The target was small ribosomal subunit protein bS6 from Chloroflexota.

Target sequence: MRDYEMIFIVHPEVDREGLSGVVEEVKGLIEANGGTVRKVEPWGLRRLAYPIQKVREGHYVYMELGLEPDGVAKVERGLKLKEQVIRHLIVRIEE

Starting nanobody, numbered sequentially along the chain: QVQLVESGGGLVQPGRSLRLSCAASGYSSNFLLMAWYRQAPGKQRELVASILYDGVTNYADSVKGRFTISRDNGKNTVYLQMNSLKPEDTAVYYCNVGSRKYWGQGTQVTVSS

Predicted starting complex, target first:
């Protein structure tokens, strides 16, 4: 089990209830692949550094994760299938 | 091993400026979140500012408009520009990377007449 940081960005048109649902789906994806969600920190609606899919903002969600090394690729594949998630980045925290 | 080297602290008069720097080595450009915290005597360590790899920032309400966090991903370095300093800003300032896992040694900032 290694530590990771993740940020993912949810489409700005997703409402408050929908955002909560996306967060729960992402947690479920991580857990289904043997991972642990250690922290969830919503940052709210923020301007993007550059536009994605013709939008200039999105809901930023920061997470701290525990994943096995082979779990990262599985989680990333699941995130790519989520249409409401317009961007993600997972980075390992080295000890 | 990740190592953090902080600099830029000191004693200054109210209304003056300081710029803190923190260079991270050992596991560079992969940190998504870099942050500055501070701890005044007898108080808990509190977040001052944080910055994501793509430049999105977050600030404590007490420092908004006065402090600016920035980062240079090529040098794996995070900065805190502190303008209009007040006595209430007196604290040891710590840089943090890897969520709450890696901390610098701290640099003292004292704002007093």
């Amino acid at each position: 089990m290694r530590d990771y940081e993740m940020i993912f960005i949810v489409h700005p048109e997703v409402d408050r209830e929908g955002l909560s649902g996306v967060v729960e789906e992402v947690k479920g994806l991580i857990e289904a692949n043997g991972g642990t969600v250690r922290k969830v920190e919503p940052w709210g609606l923020r301007r993007l550094a550059y536009p994605i899919q013709k939008v200039r903002e999105g809901h930023y969600v920061y997470m701290e994760l525990g994943l096995e090394p082979d779990g990262v690729a599985k989680v990333e594949r699941g995130l790519k299938l989520k249409e409401q998630v317009i961007r993600h980045l997972i980075v390992r925290i080295e000890e | 091993q990740v190592q953090l080297v902080e600099s830029g602290g000191g004693l200054v008069q109210p209304g003056r400026s300081l710029r803190l720097s923190c260079a991270a080595s050992g596991y560079s450009s992969n940190f998504l979140l870099m942050a500055w915290y501070r701890q005044a005597p007898g108080k808990q360590r509190e977040l001052v500012a944080s910055i994501l790899y793509d430049g999105v920032t977050n600030y404590a309400d007490s420092v908004k408009g006065r402090f600016t966090i920035s980062r240079d991903n090529g040098k794996n370095t995070v900065y805190l520009q502190m303008n209009s300093l007040k006595p209430e800003d007196t604290a040891v300032y710590y840089c943090n990377v890897g969520s709450r896992k890696y901390w610098g040694q701290g640099t003292q900032v004292t704002v007093s007449s």

All structures and outcomes here were predicted by computation, and none was measured in an assay.

## Candidate 1: CDR2

Three binder substitutions came together: leucine 52 to glutamate, valine 56 to leucine and asparagine 58 to arginine. All three original residues lay against the target's Trp43, with Leu52 and Val56 also reaching its Tyr60, and Val56 its Arg46. The candidate was expected to be a much weaker binder than the starting sequence. No reliable pose emerged, although putting charges against an aromatic surface was a plausible cost.

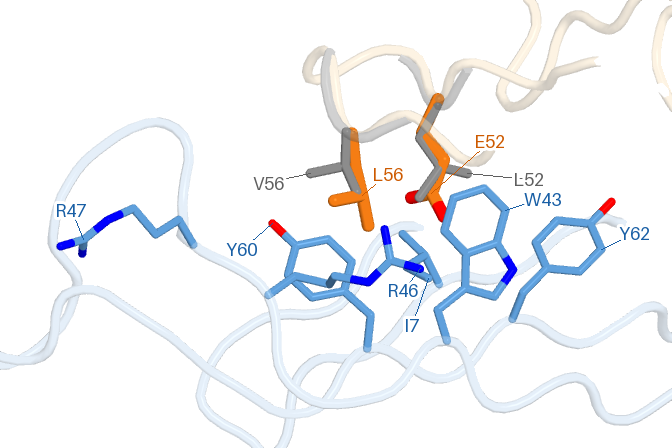
Leucine 52 to glutamate and valine 56 to leucine near the target's Trp43, Arg46 and Tyr60, with old side chains gray, new ones orange and target residues blue. In every panel, a dashed line is a polar contact in that particular model; the discussion ignores those that don't recur across predictions.

## Candidate 2: position 33

Still on the starting sequence, leucine 33 to glutamate altered a CDR1 residue that packed against the target's Trp43 and Tyr62 and hydrogen-bonded through its backbone to Glu5. A weaker binder was expected. Its placement was uncertain, but in this setting a carboxylate may have been a poor replacement for leucine's nonpolar contact.

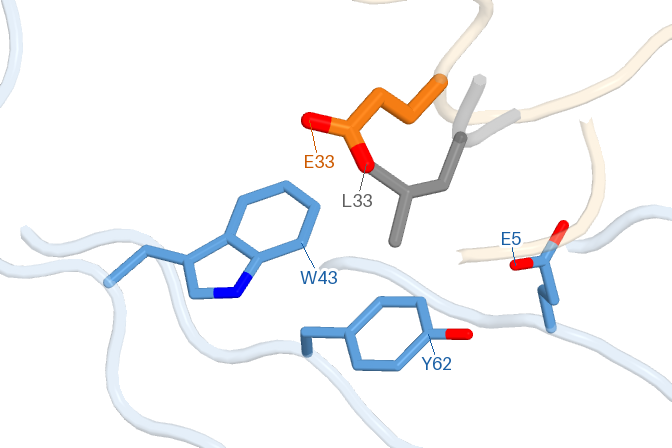
Leucine 33 to glutamate beside the target's Glu5, Trp43 and Tyr62.

## Candidate 3: position 31

Phenylalanine 31 to asparagine removed a CDR1 ring that only grazed the target's Glu5. The result was expected to be a far weaker binder, and it had no dependable pose. So marginal a contact did not explain this; perhaps the ring supported the loop itself.

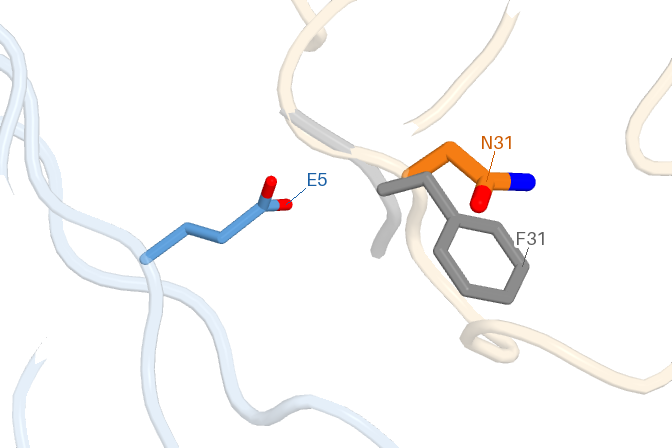
Phenylalanine 31 to asparagine near the target's Glu5.

## Candidate 4: position 99

In CDR3, serine 99 to threonine added a methyl group to a residue that touched and hydrogen-bonded to the target's Glu64. This candidate was expected to bind more weakly than the parent sequence. It could not be placed with confidence, so crowding around the hydroxyl remained only a guess.

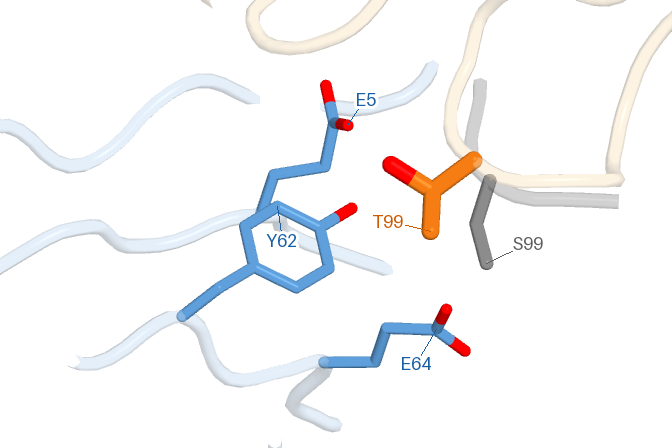
Serine 99 to threonine with the target's Glu5, Tyr62 and Glu64.

## Candidate 5: positions 33 and 57

Leucine 33 to phenylalanine was paired with threonine 57 to lysine. Leu33 sat against the target's Trp43 and Tyr62, and the Thr57 backbone bonded to its Arg46. The pair was expected to make a much weaker binder. Without a trustworthy pose, the ring's bulk could not be separated from possible repulsion between lysine and arginine.

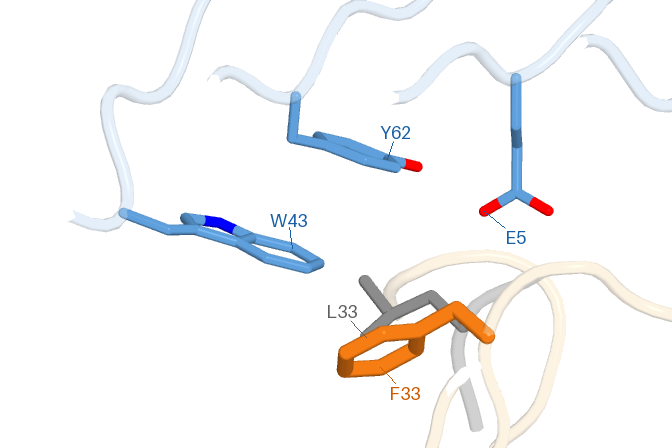
Leucine 33 to phenylalanine beside the target's Glu5, Trp43 and Tyr62.

## Candidate 6: positions 56 and 57

Valine 56 to asparagine accompanied threonine 57 to tyrosine. Val56 packed against the target's Trp43, Arg46 and Tyr60, while the Thr57 backbone bonded to Arg46. This candidate was expected to be a stronger binder and became the parent sequence.

Asn56 left the target's Trp43 but gained hydrogen bonds to Tyr60 and the Arg47 backbone. The binder's Tyr57 kept the backbone bond, its Asn58 gained a bond to the target's Arg46, and its Arg100 no longer sat near the target's like-charged Lys39. The added polar contacts probably helped, though neither substitution was tested alone.

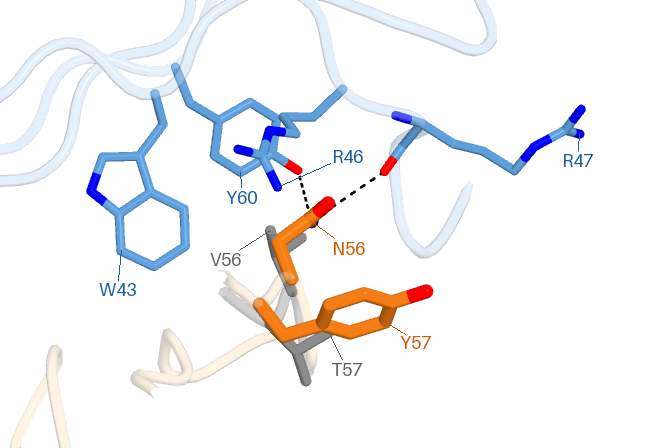
Valine 56 to asparagine and threonine 57 to tyrosine near the target's Trp43, Arg46, Arg47 and Tyr60.

## Candidate 7: positions 54, 57 and 99

Next came aspartate 54 to phenylalanine, tyrosine 57 to valine and serine 99 to lysine. Asp54 hydrogen-bonded to the target's Tyr60, the Tyr57 backbone to Arg46, and Ser99 to Lys39 and Glu64. Expected binding was far weaker, and no pose was convincing. Disrupting side-chain hydrogen bonds in two loops could have accounted for it.

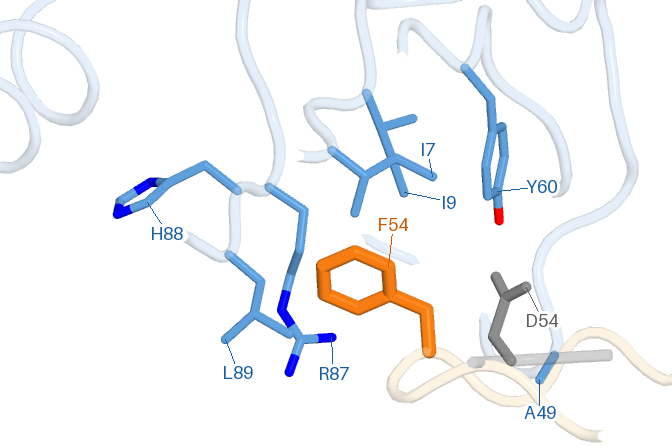
Aspartate 54 to phenylalanine near the target's Tyr60, Arg87 and Leu89.

## Candidate 8: positions 33 and 56

Leucine 33 to aspartate and asparagine 56 to tyrosine changed the residue lying on the target's Trp43 and Tyr62, and the one bonded to its Tyr60 and Arg47. A much weaker binder was expected, with its position unresolved. Aspartate offered little nonpolar surface, and tyrosine probably could not reproduce the short amide's bonds.

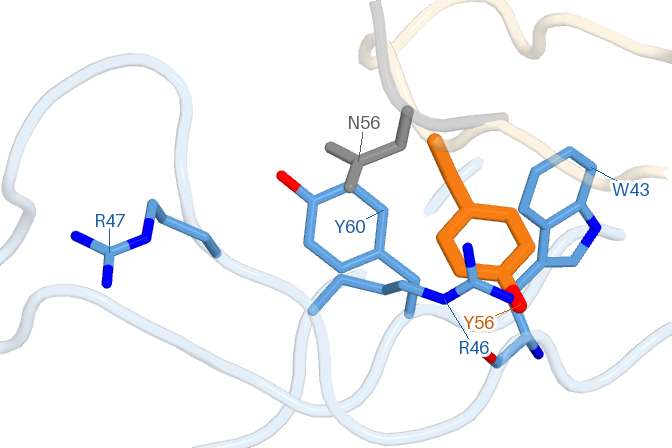
Asparagine 56 to tyrosine with the target's Trp43, Arg46, Arg47 and Tyr60.

## Candidate 9: positions 32 and 101

Leucine 32 to alanine was combined with lysine 101 to glutamate. Leu32 covered the target's Glu5, Met6, Ile7, Leu89 and Val91, and Lys101 formed a salt bridge with its Asp3. The combination was expected to be a far weaker binder. It lacked a credible pose; lost hydrophobic packing and the reversed charge were both reasonable suspects.

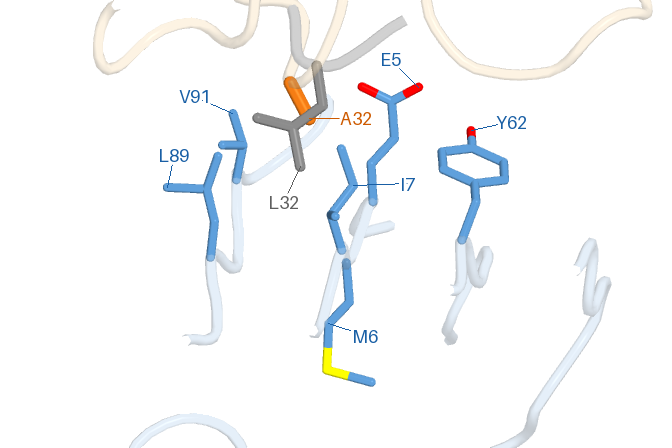
Leucine 32 to alanine among the target's Met6, Ile7, Leu89 and Val91.

## Candidate 10: position 56

Asparagine 56 to threonine, alone, replaced the amide bonded to the target's Tyr60 and Arg47 backbone. The candidate was expected to be a much weaker binder and could not be docked reliably. Polarity alone apparently did not suffice, suggesting that asparagine's reach and shape mattered.

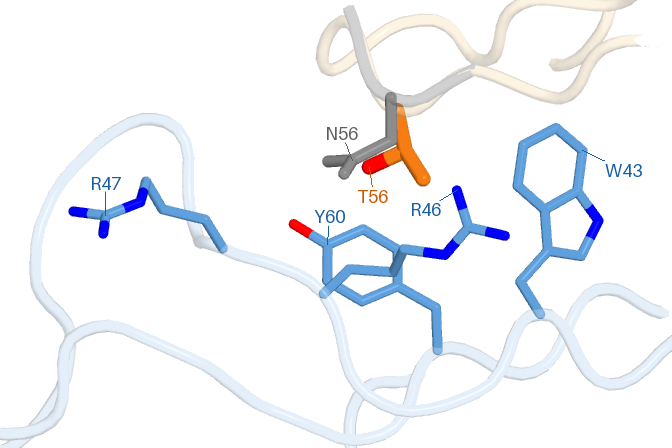
Asparagine 56 to threonine near the target's Arg46, Arg47 and Tyr60.

## Candidate 11: positions 50 and 52

Serine 50 to alanine and leucine 52 to valine trimmed two CDR2 residues touching the target's Trp43; Leu52 also reached its Ile7 and Tyr60. Together they gave an expected weaker binder. Val52 fell short of the target's Tyr60, and the binder's Leu33 lost its backbone bond to the target's Glu5. These losses seemingly outweighed new hydrogen bonds from the binder's Ser28 and Ser29 to the target's Glu94.

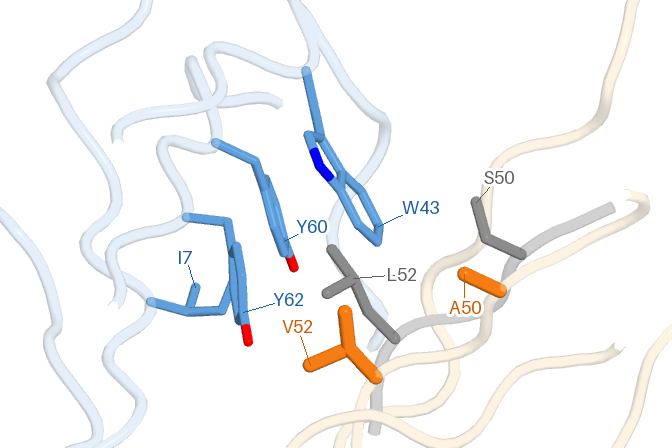
Leucine 52 to valine and serine 50 to alanine beside the target's Ile7, Trp43 and Tyr60.

## Candidate 12: position 33

Leucine 33 to glutamate returned, now with Asn56 and Tyr57 present. The leucine still touched the target's Trp43 and Tyr62 and bonded to Glu5. This version was expected to be a far weaker binder than the parent sequence.

The pose shifted, giving salt bridges from the binder's Glu33 and Asp54 to the target's Arg46 and Arg87, respectively. However, the backbone bond to Glu5 disappeared, and the binder's Tyr27 lost the target's Arg92 and Glu94. The new bridges apparently could not pay for the move.

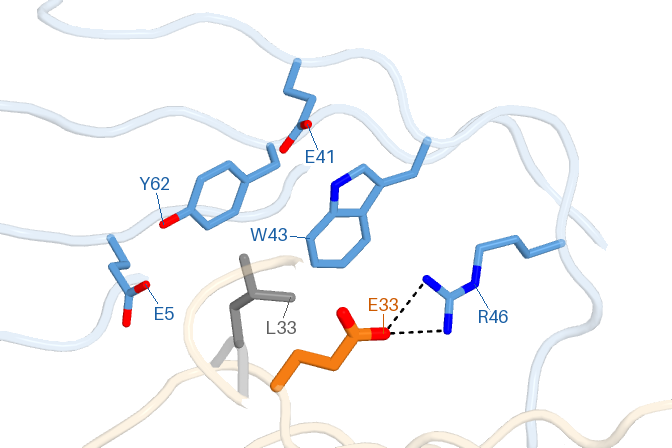
Leucine 33 to glutamate with the target's Glu5, Trp43, Arg46 and Tyr62.

## Candidate 13: positions 56, 57 and 101

Asparagine 56 to threonine, tyrosine 57 to alanine and lysine 101 to glutamate affected residues bonded to the target's Tyr60 and Arg47, its Arg46, and its Asp3, respectively. A much weaker binder was expected, with no settled pose. Thr56 had been damaging alone, so little could be inferred about the other two.

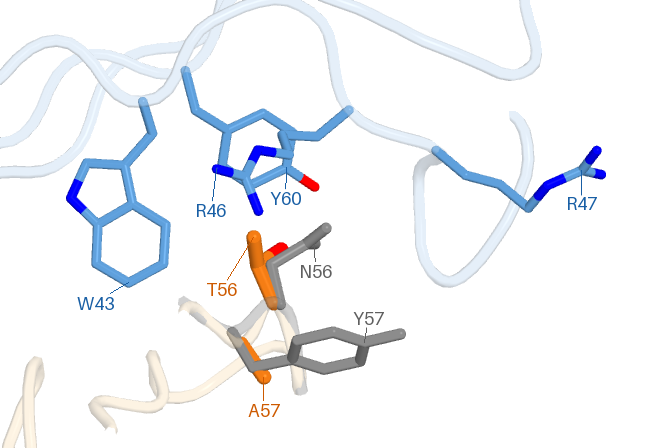
Asparagine 56 to threonine and tyrosine 57 to alanine near the target's Arg46, Arg47 and Tyr60.

## Candidate 14: position 100

Arginine 100 to glycine removed a CDR3 side chain that had no persistent target contact. Expected to be a stronger binder, this candidate became the parent sequence. Gly100 made no steady contact either, but the binder's Ser28 gained hydrogen bonds to the target's Glu94, while its Leu52 left the target's Ile7. The benefit was presumably indirect, perhaps through loop flexibility.

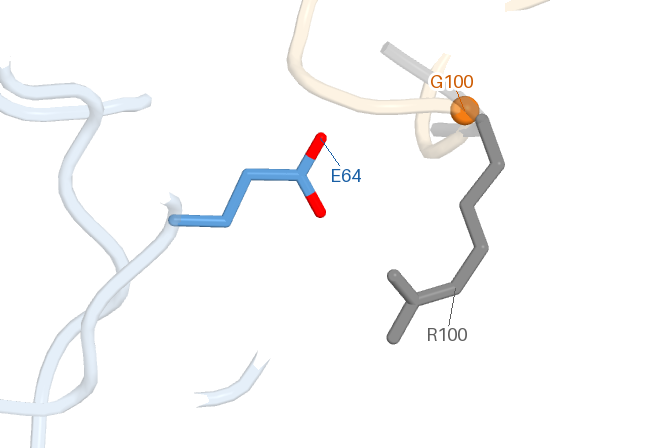
Arginine 100 to glycine, with the target's Glu64.

## Candidate 15: position 98

Glycine 98 to arginine put a long, charged side chain where CDR3 had just brushed the target's Ile93. The expectation was a weaker binder. Arg98 packed against the target's Glu5 and Ile93 and formed salt bridges with Glu64 and Glu95, but the pose moved. The binder's Leu33 lost its bond to the target's Glu5, and its Tyr27 lost the bond to Arg92, possibly offsetting the charge pairing.

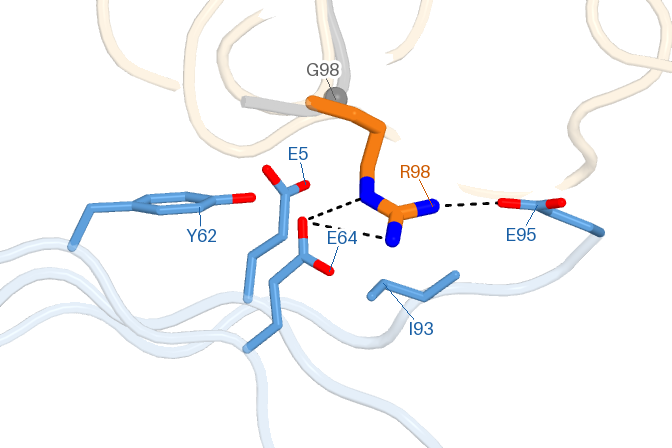
Glycine 98 to arginine among the target's Glu5, Glu64, Ile93 and Glu95.

## Candidate 16: CDR1

Asparagine 30 to glutamine, leucine 32 to serine and leucine 33 to tyrosine came together. Asn30 skimmed the target's Val91, Leu32 covered its Met6, Leu89 and Val91, and Leu33 met its Trp43 and Tyr62. The trio was expected to be a far weaker binder. Gln30 and Tyr33 kept their predecessors' contacts, whereas Ser32 added a hydrogen bond to the target's Glu5 but abandoned the hydrophobic patch, the likeliest cost.

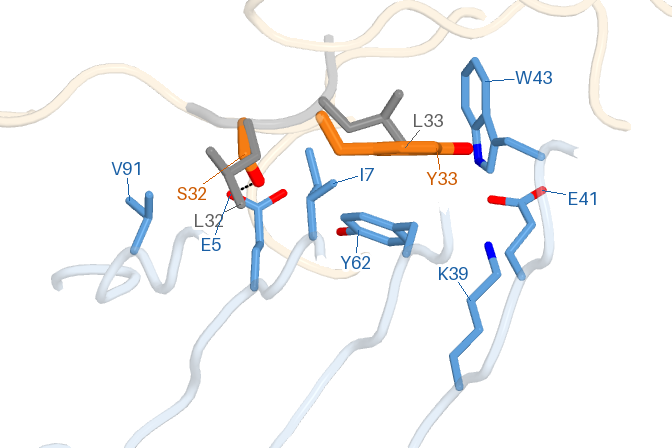
Leucine 32 to serine and leucine 33 to tyrosine near the target's Glu5, Trp43, Tyr62 and Val91.

## Candidate 17: positions 29 and 33

Serine 29 to glycine joined leucine 33 to glutamate. Ser29 lightly touched the target's Val91, Arg92 and Glu94, and Leu33 held its usual place by Glu5, Trp43 and Tyr62. The candidate was expected to bind much more weakly. In a shifted pose, Glu33 kept only the target's Trp43 and found no salt bridge. The binder's Asp54 traded the target's Tyr60 for Arg87, and its Leu32 left Met6, so the rearrangement seemed poorly compensated.

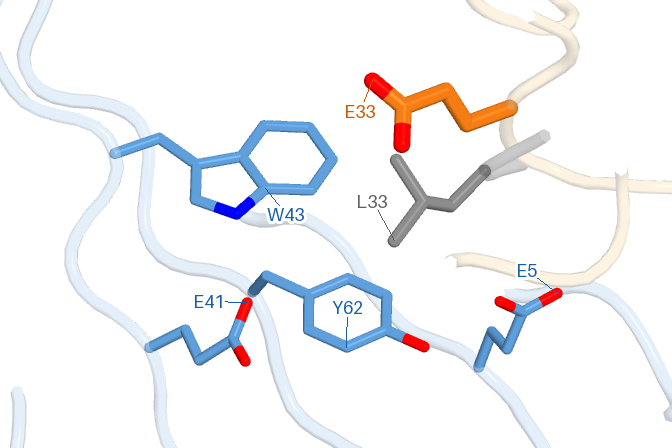
Leucine 33 to glutamate beside the target's Glu5, Glu41, Trp43 and Tyr62.

## Candidate 18: positions 33, 53 and 98

Leucine 33 to glutamate, tyrosine 53 to serine and glycine 98 to arginine spanned all three CDRs. Leu33 contacted the target's Glu5, Trp43 and Tyr62, Tyr53 rested on its Leu89, and Gly98 grazed its Ile93. This combination was expected to be a stronger binder and became the parent sequence.

The pose shifted, with Glu33 bridging to the target's Arg46, Arg98 bridging to its Glu5, Glu64 and Glu95, and Ser53 scarcely touching it. The binder's Ser28 formed a backbone-to-backbone bond with the target's Glu94. Glu33 and Arg98 had each been unfavorable alone, but may have suited the same new orientation, with the smaller Ser53 making room. No candidate isolated the serine's contribution.

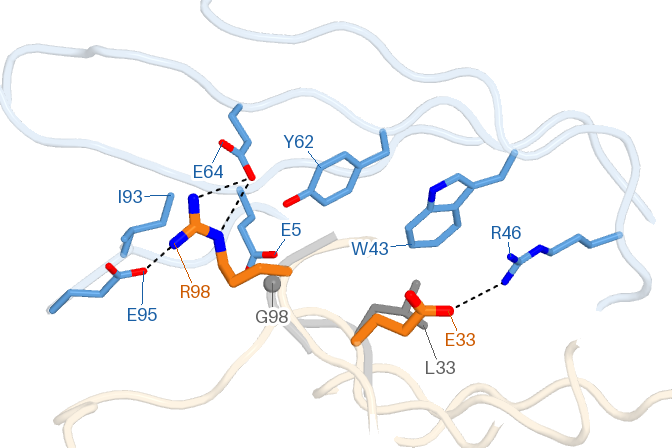
Glycine 98 to arginine and leucine 33 to glutamate with the target's Glu5, Trp43, Arg46, Glu64 and Glu95.

## Candidate 19: positions 28, 32 and 56

Serine 28 to aspartate, leucine 32 to valine and asparagine 56 to threonine were combined. Ser28 bonded to the target's Glu94, Leu32 covered its hydrophobic patch, and Asn56 now bonded to its Ala49 backbone. A far weaker binder was expected, and no firm pose emerged. Aspartate may have repelled the target's Glu94, while both other substitutions shortened a contacting side chain.

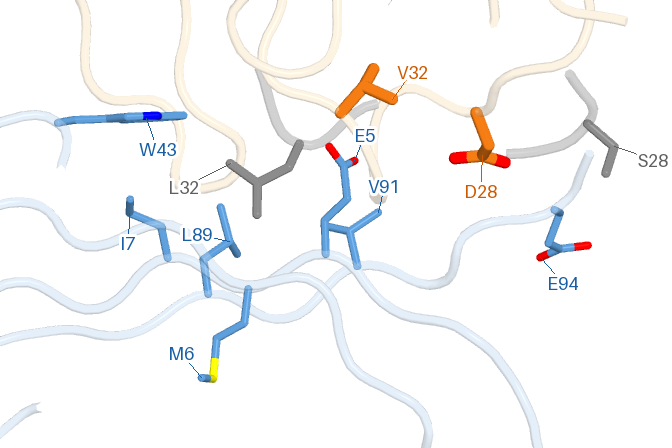
Leucine 32 to valine and serine 28 to aspartate near the target's Ile7, Leu89, Val91 and Glu94.

## What the predictions favored

Candidate 18 was the best design, with a confidently modelled interface, and was expected to be a much stronger binder than the starting nanobody. It carried Glu33, Ser53, Asn56, Tyr57, Arg98 and Gly100.

Final sequence: QVQLVESGGGLVQPGRSLRLSCAASGYSSNFLEMAWYRQAPGKQRELVASILSDGNYNYADSVKGRFTISRDNGKNTVYLQMNSLKPEDTAVYYCNVRSGKYWGQGTQVTVSS

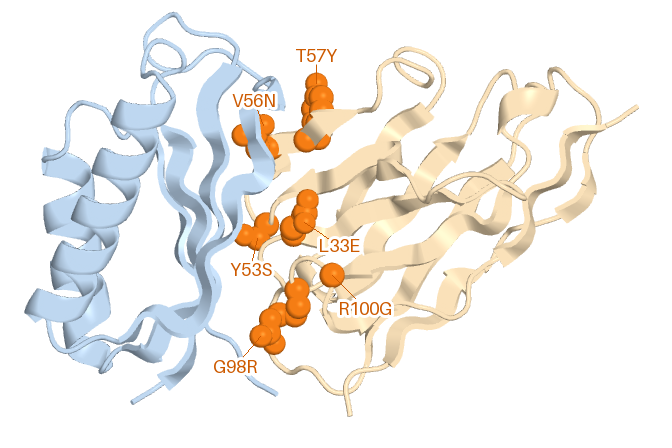
The final complex, with the target pale blue, the binder pale orange and side chains that differ from the start as orange spheres.

The predictions favored leucine at binder position 32, covering the target's Met6, Ile7, Leu89 and Val91 while its backbone bonded to Glu5. The target's acidic Glu94 and Glu95 suited the binder's neutral Tyr27, Ser28, Ser29 and Tyr102. Serine at binder position 99, finally bonded to the target's Glu41 and Trp43, and asparagine at 56 were preferred to the replacements tried, and glycine beat arginine at 100.

Complementary charges completed the interface: the binder's Arg98 faced the target's Glu5, Glu64 and Glu95, its Glu33 faced Arg46, and its Asp54 faced Arg87. Glu33 and Arg98 were favored only together and alongside Ser53. The predictions argued against adding either charge alone, replacing the binder's Phe31 with asparagine, putting threonine at 56 or 99, or making combinations that shrank Leu32.